Side-chain changes in a minibinder against a Nocardiaceae LtfC/p132/Gp6 beta-sandwich protein

The starting design is a 67-residue minibinder, built largely of beta strands, that lies with one strand paired along an edge of its target, an LtfC/p132/Gp6 beta-sandwich domain-containing protein from Nocardiaceae.

Target sequence, possibly a single domain of the protein: MTSSDPGYLGYRPIIEPLTLTTGASFVQTIQPSSGGVFPAGTAIGIVLTDPSGNALGTWWATVTATSAMWTVPSITADSIPVNTRYTMLATFPTTPSTTYAWYEGAIVRT

Starting design: GLKVDKSKPLDVNKGSSSKLLSAEELKNYEIVVESEEDEGPHTLYTARLKDKSGNFTYKAFFFEFKQ

Predicted structure:
Amino acid sequence: MTSSDPGYLGYRPIIEPLTLTTGASFVQTIQPSSGGVFPAGTAIGIVLTDPSGNALGTWWATVTATSAMWTVPSITADSIPVNTRYTMLATFPTTPSTTYAWYEGAIVRT
Amino acid sequence: GLKVDKSKPLDVNKGSSSKLLSAEELKNYEIVVESEEDEGPHTLYTARLKDKSGNFTYKAFFFEFKQ
Repeated sequence: MTSSDPGYLGYRPIIEPLTLTTGASFVQTIQPSSGGVFPAGTAIGIVLTDPSGNALGTWWATVTATSAMWTVPSITADSIPVNTRYTMLATFPTTPSTTYAWYEGAIVRT
Repeated sequence: GLKVDKSKPLDVNKGSSSKLLSAEELKNYEIVVESEEDEGPHTLYTARLKDKSGNFTYKAFFFEFKQ
């Protein structure tokens, strides 16, 4: 943190490119630190949008107490257009449910 | 900071691929936190695994509820 930190309300997702390799599946894992778990009912999705902000779909993780894992087949991952952006949203099973944006960024194809 | 139990397997990423490293394999790596960001009631970590030659290899991603 610097002394010139901008003043803003709320929190900011981590800016991170999401890498897709042509011909490969997209495989990603996020796991709790030691001693932690994902609460039962946690849902984590990667929301994909085009440059106009239209939803292209959501890639849902398979979430267990010990991991959130994406396995997206290559045919699906290869279909993602250039200039697609993503936001990863984590929803926790509070009452009402609470959603946080964890990561966001551009899709980078290699 | 981040606490990792290296006596258990760890899910790691390289590019767009994932791998499960065994506890035995983990002995050959130092886990180095690359970023730590608070996101509401929890913290997200990005870490890299550094091998014995000093090269950064795999990434690992962690979630933790704040204390």

Phe61 and Phe63, in the binder's fifth strand, make the pairing through backbone hydrogen bonds to the target's Gln31 to Ser33 stretch. From the fourth strand, His42 and Leu44 cover a largely aromatic target surface formed by Ile14, Phe92, Tyr100, Trp102 and Tyr103. All structures and effects on binding described here are computed, not measured. Each variant is compared with the parent sequence, meaning the best design up to that point, and every change is in the binder.

Phe63Val is predicted to leave binding about the same, and is not kept. Valine preserves the backbone bonds and still meets target Phe38 and Trp102, but gives up Pro32 and Phe92. Binder Phe65 gains contact with target Val37 and Phe38, which may compensate for the missing ring.

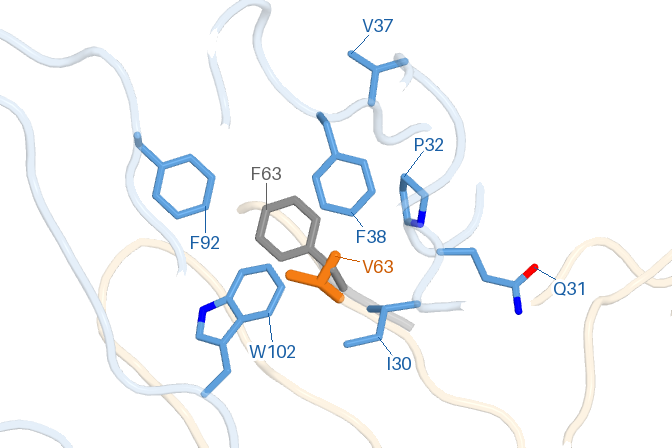
Phe63Val, with the old side chain in gray, the new one in orange and target residues including Pro32, Phe38, Phe92 and Trp102 in blue. Dashes in these pictures mark polar contacts in a single prediction; the discussion ignores those that don't recur across predictions.

Asp11Tyr + Asn13Ser + Pro41Asp + Phe61Arg is predicted to diminish binding greatly. In the parent sequence, first-strand Asp11 and Asn13 join Phe61 along the target's Val27 to Gln31 strand, while loop residue Pro41 rests on target Tyr100. The variant cannot be placed reliably, so its contacts are unknown and no single change can be blamed.

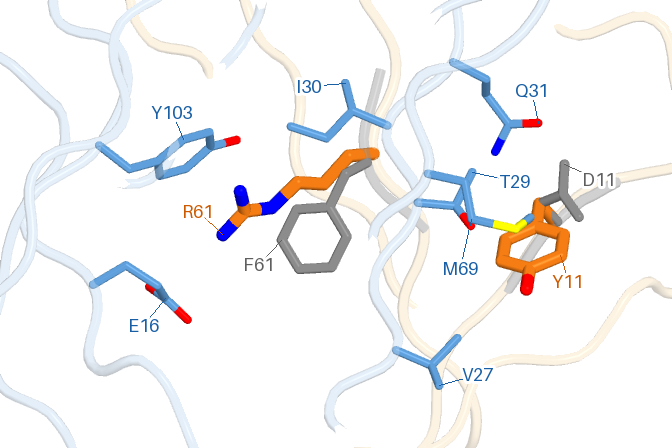
Asp11Tyr and Phe61Arg, overlaid on the parent's pose near target Glu16, Thr29, Ile30 and Gln31.

Ser18Tyr + Pro41Met + Phe62Ser + Phe63Met is also expected to diminish binding sharply. It removes the fifth-strand rings that lie against target Gln31, Phe38 and Trp102, and puts longer side chains where the binder meets target Val27 and Tyr100. No dependable model of the complex emerges to show which matters.

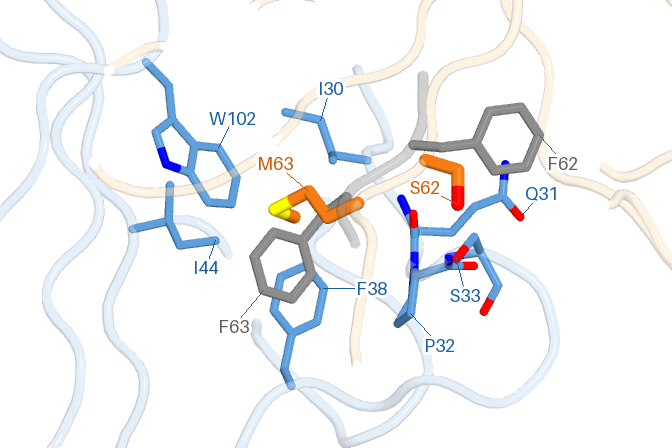
Phe63Met and Phe62Ser, overlaid on the parent's pose near target Gln31, Ser33, Phe38 and Trp102.

Asn13Ser alone makes no appreciable difference to predicted binding and is set aside. The shorter first-strand side chain loses its hydrogen bonds to target Gln28 and the Val27 backbone. Either these contribute little or gains elsewhere offset them, such as a new bond from binder Thr46 to target Tyr103.

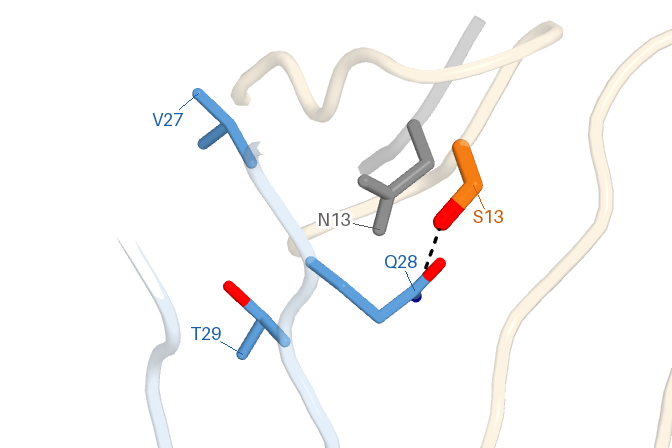
Asn13Ser beside target Val27, Gln28 and Thr29.

Val4Leu + Asn13His + Glu37Asp + His42Ser is predicted to diminish binding. Binder Val4 only skims target Ser34, whereas Asn13 bonds to target Gln28, Glu37 leans on target Ile14, and His42 sits among the target's aromatic rings. Losing the histidine ring is a plausible cost, but the changes come together and the variant's placement is uncertain.

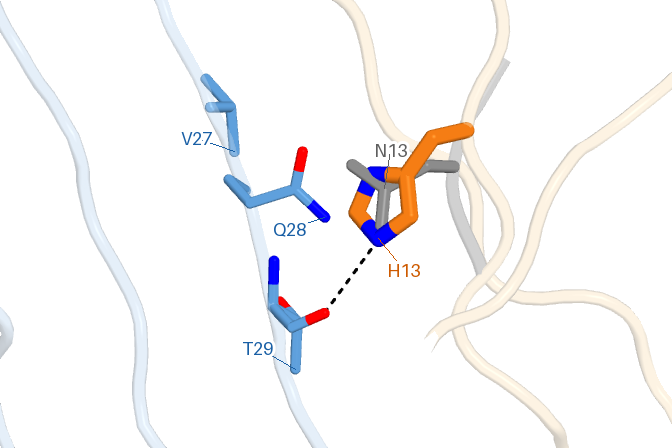
Asn13His beside target Val27, Gln28 and Thr29.

Phe65Glu is predicted to boost binding, and this variant becomes the parent sequence. Near the end of the fifth strand, phenylalanine lies against target Pro39 and Phe92, whereas glutamate makes no lasting contact with the target. The contacts do not explain the gain.

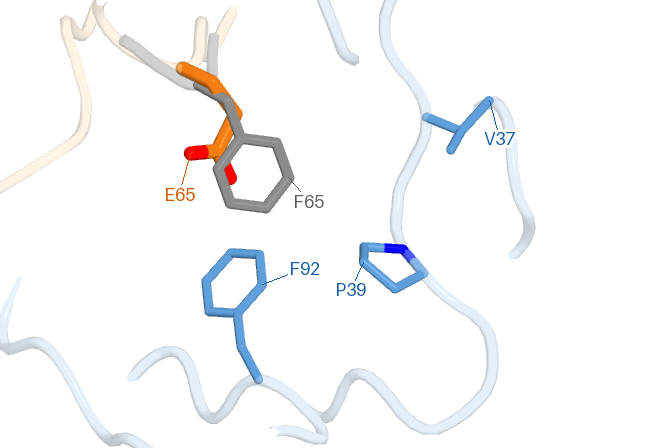
Phe65Glu near target Val37, Pro39 and Phe92.

Leu2Ser + Lys3Phe + Leu44Met greatly diminishes predicted binding and leaves the binder's position unresolved. In the parent sequence, the N-terminal loop grazes target Ser33 through Leu2 and bonds to the target Ser34 backbone through Lys3. Binder Leu44 fits between target Ile14, Trp102 and Tyr103, so disturbing either site could account for the loss.

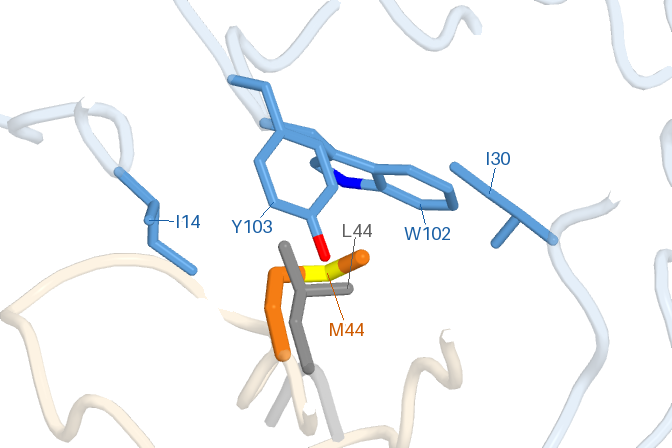
Leu44Met among target Ile14, Ile30, Trp102 and Tyr103.

Leu10Val + Gly40Ser + Pro41Ser + Glu65His is likewise predicted to diminish binding severely, with no trustworthy bound arrangement. Beforehand, binder Leu10 touches target Gln31, Gly40 and Pro41 lie by target Tyr11 and Tyr100, and binder Glu65 is free. Glycine and proline often set a turn's shape, so replacing both may distort the loop leading to binder His42.

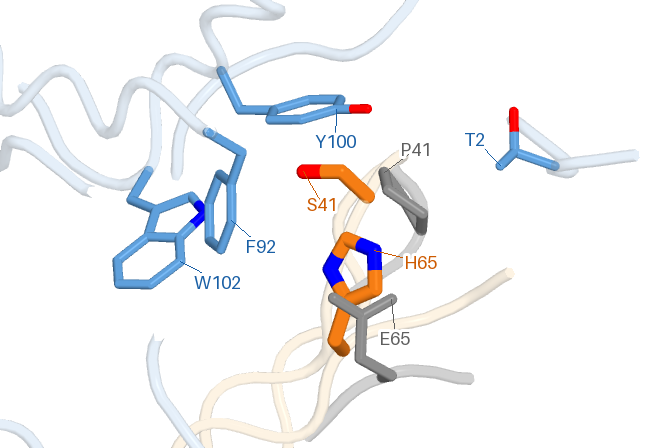
Pro41Ser and Glu65His, overlaid on the parent's pose near target Phe92, Tyr100 and Trp102.

On its own, Glu39Gln is predicted to diminish binding. This loop glutamate lies against target Pro13 and Ile14 and hydrogen-bonds to the Ile14 backbone. Glutamine exchanges all that for a bond to the target Arg12 backbone, apparently a poor trade in this parent sequence.

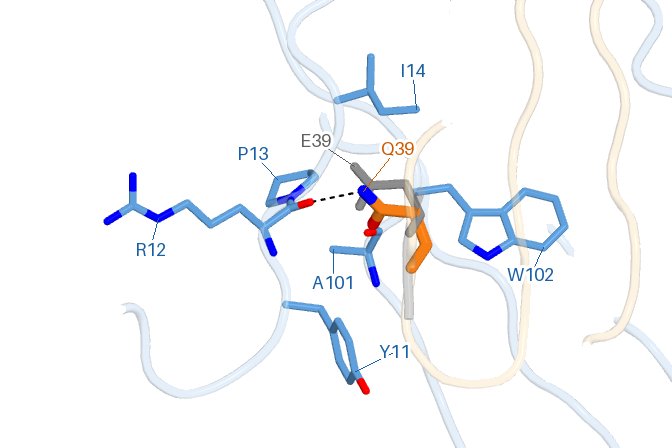
Glu39Gln beside target Arg12, Pro13 and Ile14.

Leu10Ile + Phe61Arg + Phe63Val + Glu65Phe is predicted to boost binding and is carried forward. Arg61 keeps the strand pairing and the contact with target Ile30 while adding a salt bridge to target Glu16. Val63 meets target Ile30, Phe38 and Trp102, the restored Phe65 covers target Pro32, Phe38 and Phe92, and Ile10 draws back from target Gln31. A ring at binder position 65 may fit better beside a small residue at 63, though no change is isolated here.

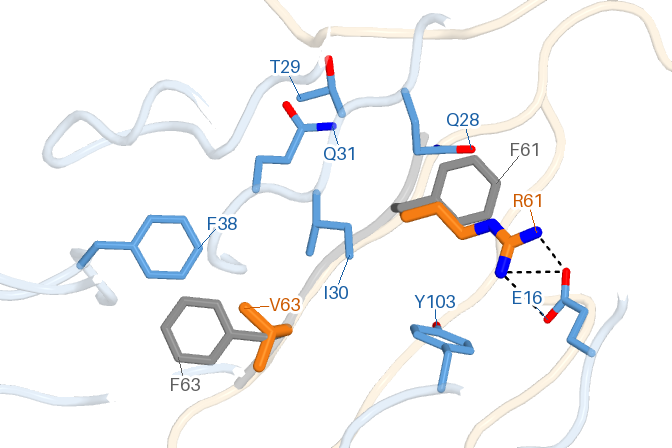
Phe63Val and Phe61Arg with target Glu16, Ile30, Gln31 and Phe38.

With Asp11Tyr + Asn28Lys + Glu39Gln, predicted binding is essentially unchanged, and the parent sequence stays. The new tyrosine retains the aspartate's contacts and extends to target Ser67 and Met69, while binder position 28, in the helix, remains off the interface. Gln39 leaves target Pro13 and Ile14 for target Tyr11 and the backbones of Arg12 and Ala101. Binder Leu44 and Val63 lose some hydrophobic contact, so gains and losses may cancel.

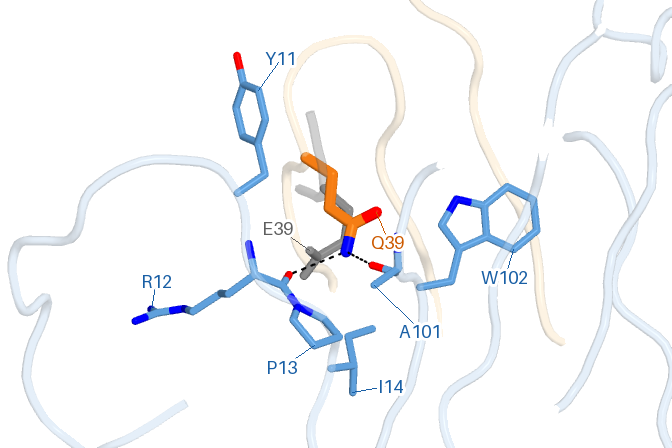
Glu39Gln with target Tyr11, Arg12, Ile14 and Ala101.

His42Ile diminishes binding in the prediction. The fourth-strand histidine nestles against target Phe92, Tyr100 and Trp102 and hydrogen-bonds to Trp102, whereas isoleucine keeps only a nonpolar contact with Trp102. The site appears to prefer a flat ring that also offers a polar atom.

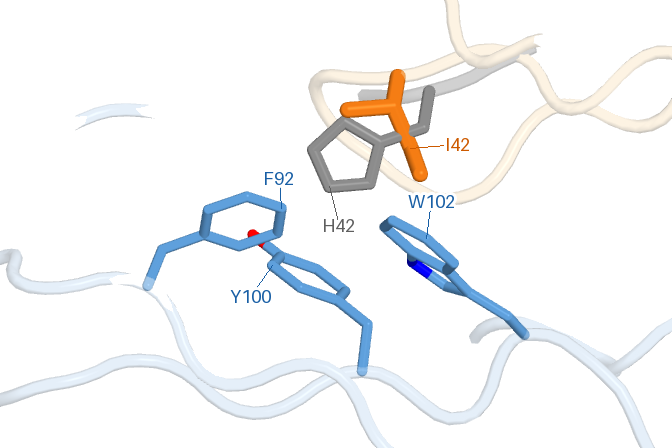
His42Ile against target Phe92, Tyr100 and Trp102.

Leu2Ile + Lys3Thr + Leu44Ile + Phe62Trp is expected to diminish binding by a wide margin. Besides altering the N-terminal loop next to target Ser33 and Ser34, it moves the side-chain branch at position 44, over target Trp102, and enlarges the ring lying on target Gln31. Most of these changes look conservative, yet the complex cannot be modelled with confidence, and the cause stays open.

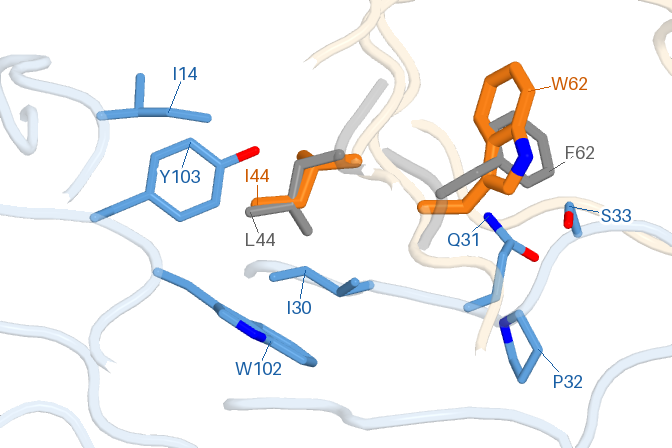
Leu44Ile and Phe62Trp, overlaid on the parent's pose near target Ile14, Gln31, Trp102 and Tyr103.

Glu37Ser + Glu39Gln + Arg61Val is predicted to boost binding, giving a new parent sequence. Ser37, in the third strand, stays against target Ile14 and adds a hydrogen bond to the target Arg12 backbone. Gln39 moves from target Pro13 and Ile14 onto Tyr100 and Trp102, bonding to the Ala101 backbone. Val61 gives up the salt bridge but keeps the pairing and sits against target Ile30 and Tyr103. Since Glu39Gln alone is unfavorable in an earlier parent, any benefit from it probably depends on its neighbors.

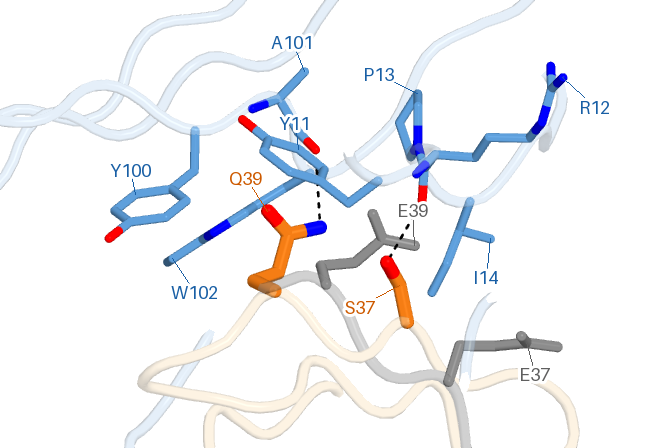
Glu39Gln and Glu37Ser with target Arg12, Ile14, Tyr100, Ala101 and Trp102.

Asn13Ser + Ser16Gly + Val61Pro is computed to diminish binding. Ser13 still bonds to target Gln28 but no longer to the Thr29 backbone, and binder loop position 16 is marginal either way. Pro61 remains against target Ile30 but loses Tyr103 and the backbone bond to Gln31. Proline has no amide hydrogen to donate, making weakened strand pairing a likely contributor.

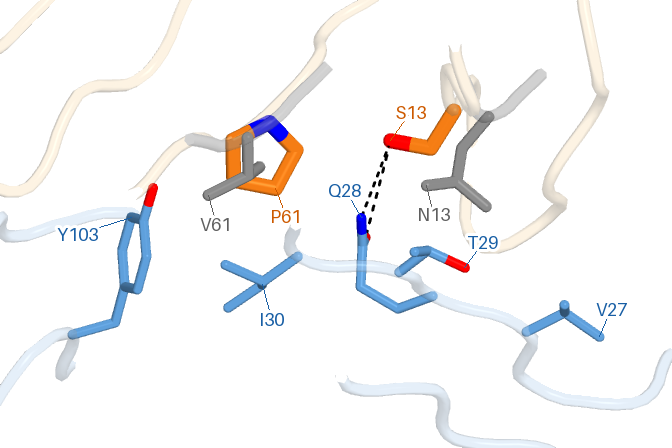
Val61Pro and Asn13Ser with target Gln28, Thr29, Ile30 and Tyr103.

Val4Ala + Leu44Arg + Phe62Tyr strongly diminishes predicted binding. Ala4 loses a faint contact with target Ser34, and Tyr62 lies on target Gln31 and Ser33 as phenylalanine does. Arg44 still meets target Ile14, Trp102 and Tyr103 and even bonds to the Trp102 backbone, but placing a charge in this nonpolar patch may cost more than that bond repays. Binder Lys3 and Ser37 also lose their hydrogen bonds to the target.

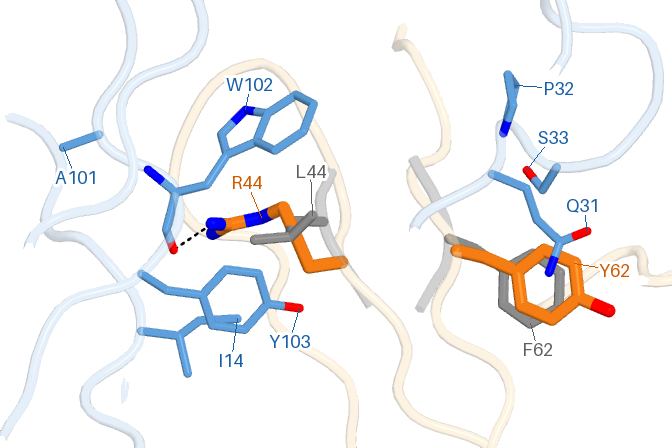
Leu44Arg and Phe62Tyr with target Ile14, Gln31, Ser33, Trp102 and Tyr103.

Thr46Val is predicted to diminish binding. The fourth-strand threonine hydrogen-bonds to target Tyr103, which valine only brushes. The two side chains are nearly the same shape, so the missing hydroxyl is the probable cause, although contacts also shift elsewhere.

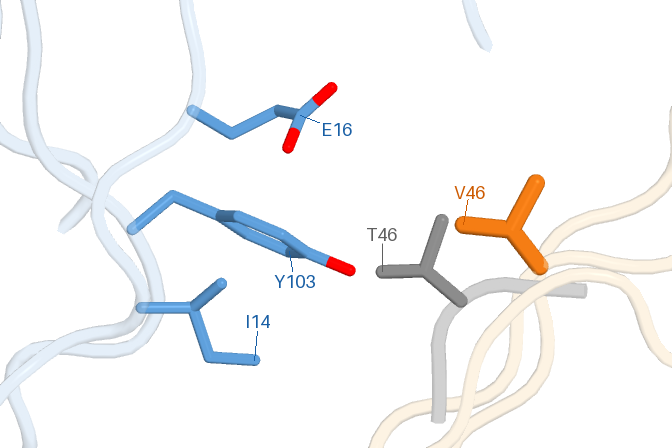
Thr46Val near target Ile14, Glu16 and Tyr103.

Asp11Tyr + His42Phe + Thr46Val + Ala60Leu is expected to diminish binding heavily. It removes the groups that hydrogen-bond to target Trp102 and Tyr103 and adds bulk at positions 11 and 60, near target Gln31. Thr46Val is unfavorable alone, but without a reliable placement the rest of the loss cannot be apportioned.

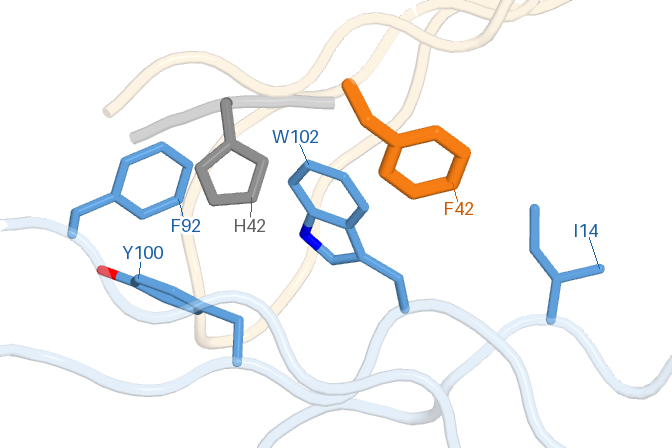
His42Phe, overlaid on the parent's pose near target Phe92, Tyr100 and Trp102.

Glu36Arg + Asp38Asn + His42Phe + Phe65Tyr is predicted to diminish binding greatly. Third-strand positions 36 and 38 lose their glancing contacts, and Tyr65 comes away from target Phe38 and Phe92. Phe42 keeps histidine's aromatic neighbors but cannot hydrogen-bond to target Trp102. This fits a preference for a polar ring there, though the other changes may share the cost.

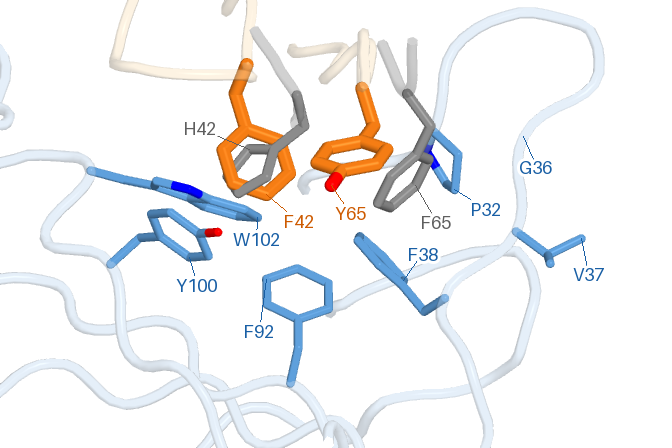
His42Phe and Phe65Tyr with target Phe38, Phe92, Tyr100 and Trp102.

The best design overall is the parent sequence produced by Glu37Ser + Glu39Gln + Arg61Val. It differs from the start by Leu10Ile + Glu37Ser + Glu39Gln + Phe61Val + Phe63Val, is predicted to bind far better, and has a confidently modelled interface.

Final design: GLKVDKSKPIDVNKGSSSKLLSAEELKNYEIVVESESDQGPHTLYTARLKDKSGNFTYKAVFVEFKQ

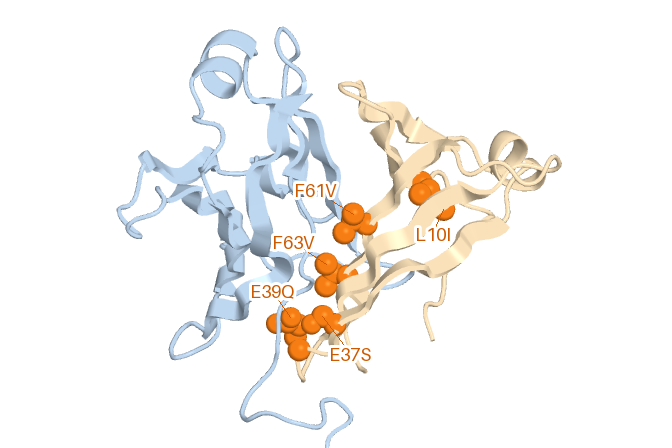
The whole final complex, with the target in pale blue, the binder in pale orange and side chains that differ from the start as orange spheres.

The predictions favor a binder that pairs its fifth strand with target Gln31 and Ser33. Large rings are unnecessary at binder positions 61 and 63, where valines serve alongside Phe62 and Phe65, although Phe65 is less favorable than glutamate in the starting context. Over the target's aromatic surface, the favored binder residues are a hydrogen-bonding ring, histidine, at 42, a nonpolar leucine at 44 and a hydroxyl-bearing threonine at 46. Neutral polar residues that reach the target backbone, Ser37 and Gln39, are favored in combination with Val61, while the first strand tolerates some variation at 11 and 13.

The clearest things to avoid are aliphatic replacements that remove the hydrogen bonds of binder His42 or Thr46. On the weaker evidence of combined changes, the predictions also disfavor proline in the pairing strand, a charge or a different shape at position 44, and replacement of Pro41.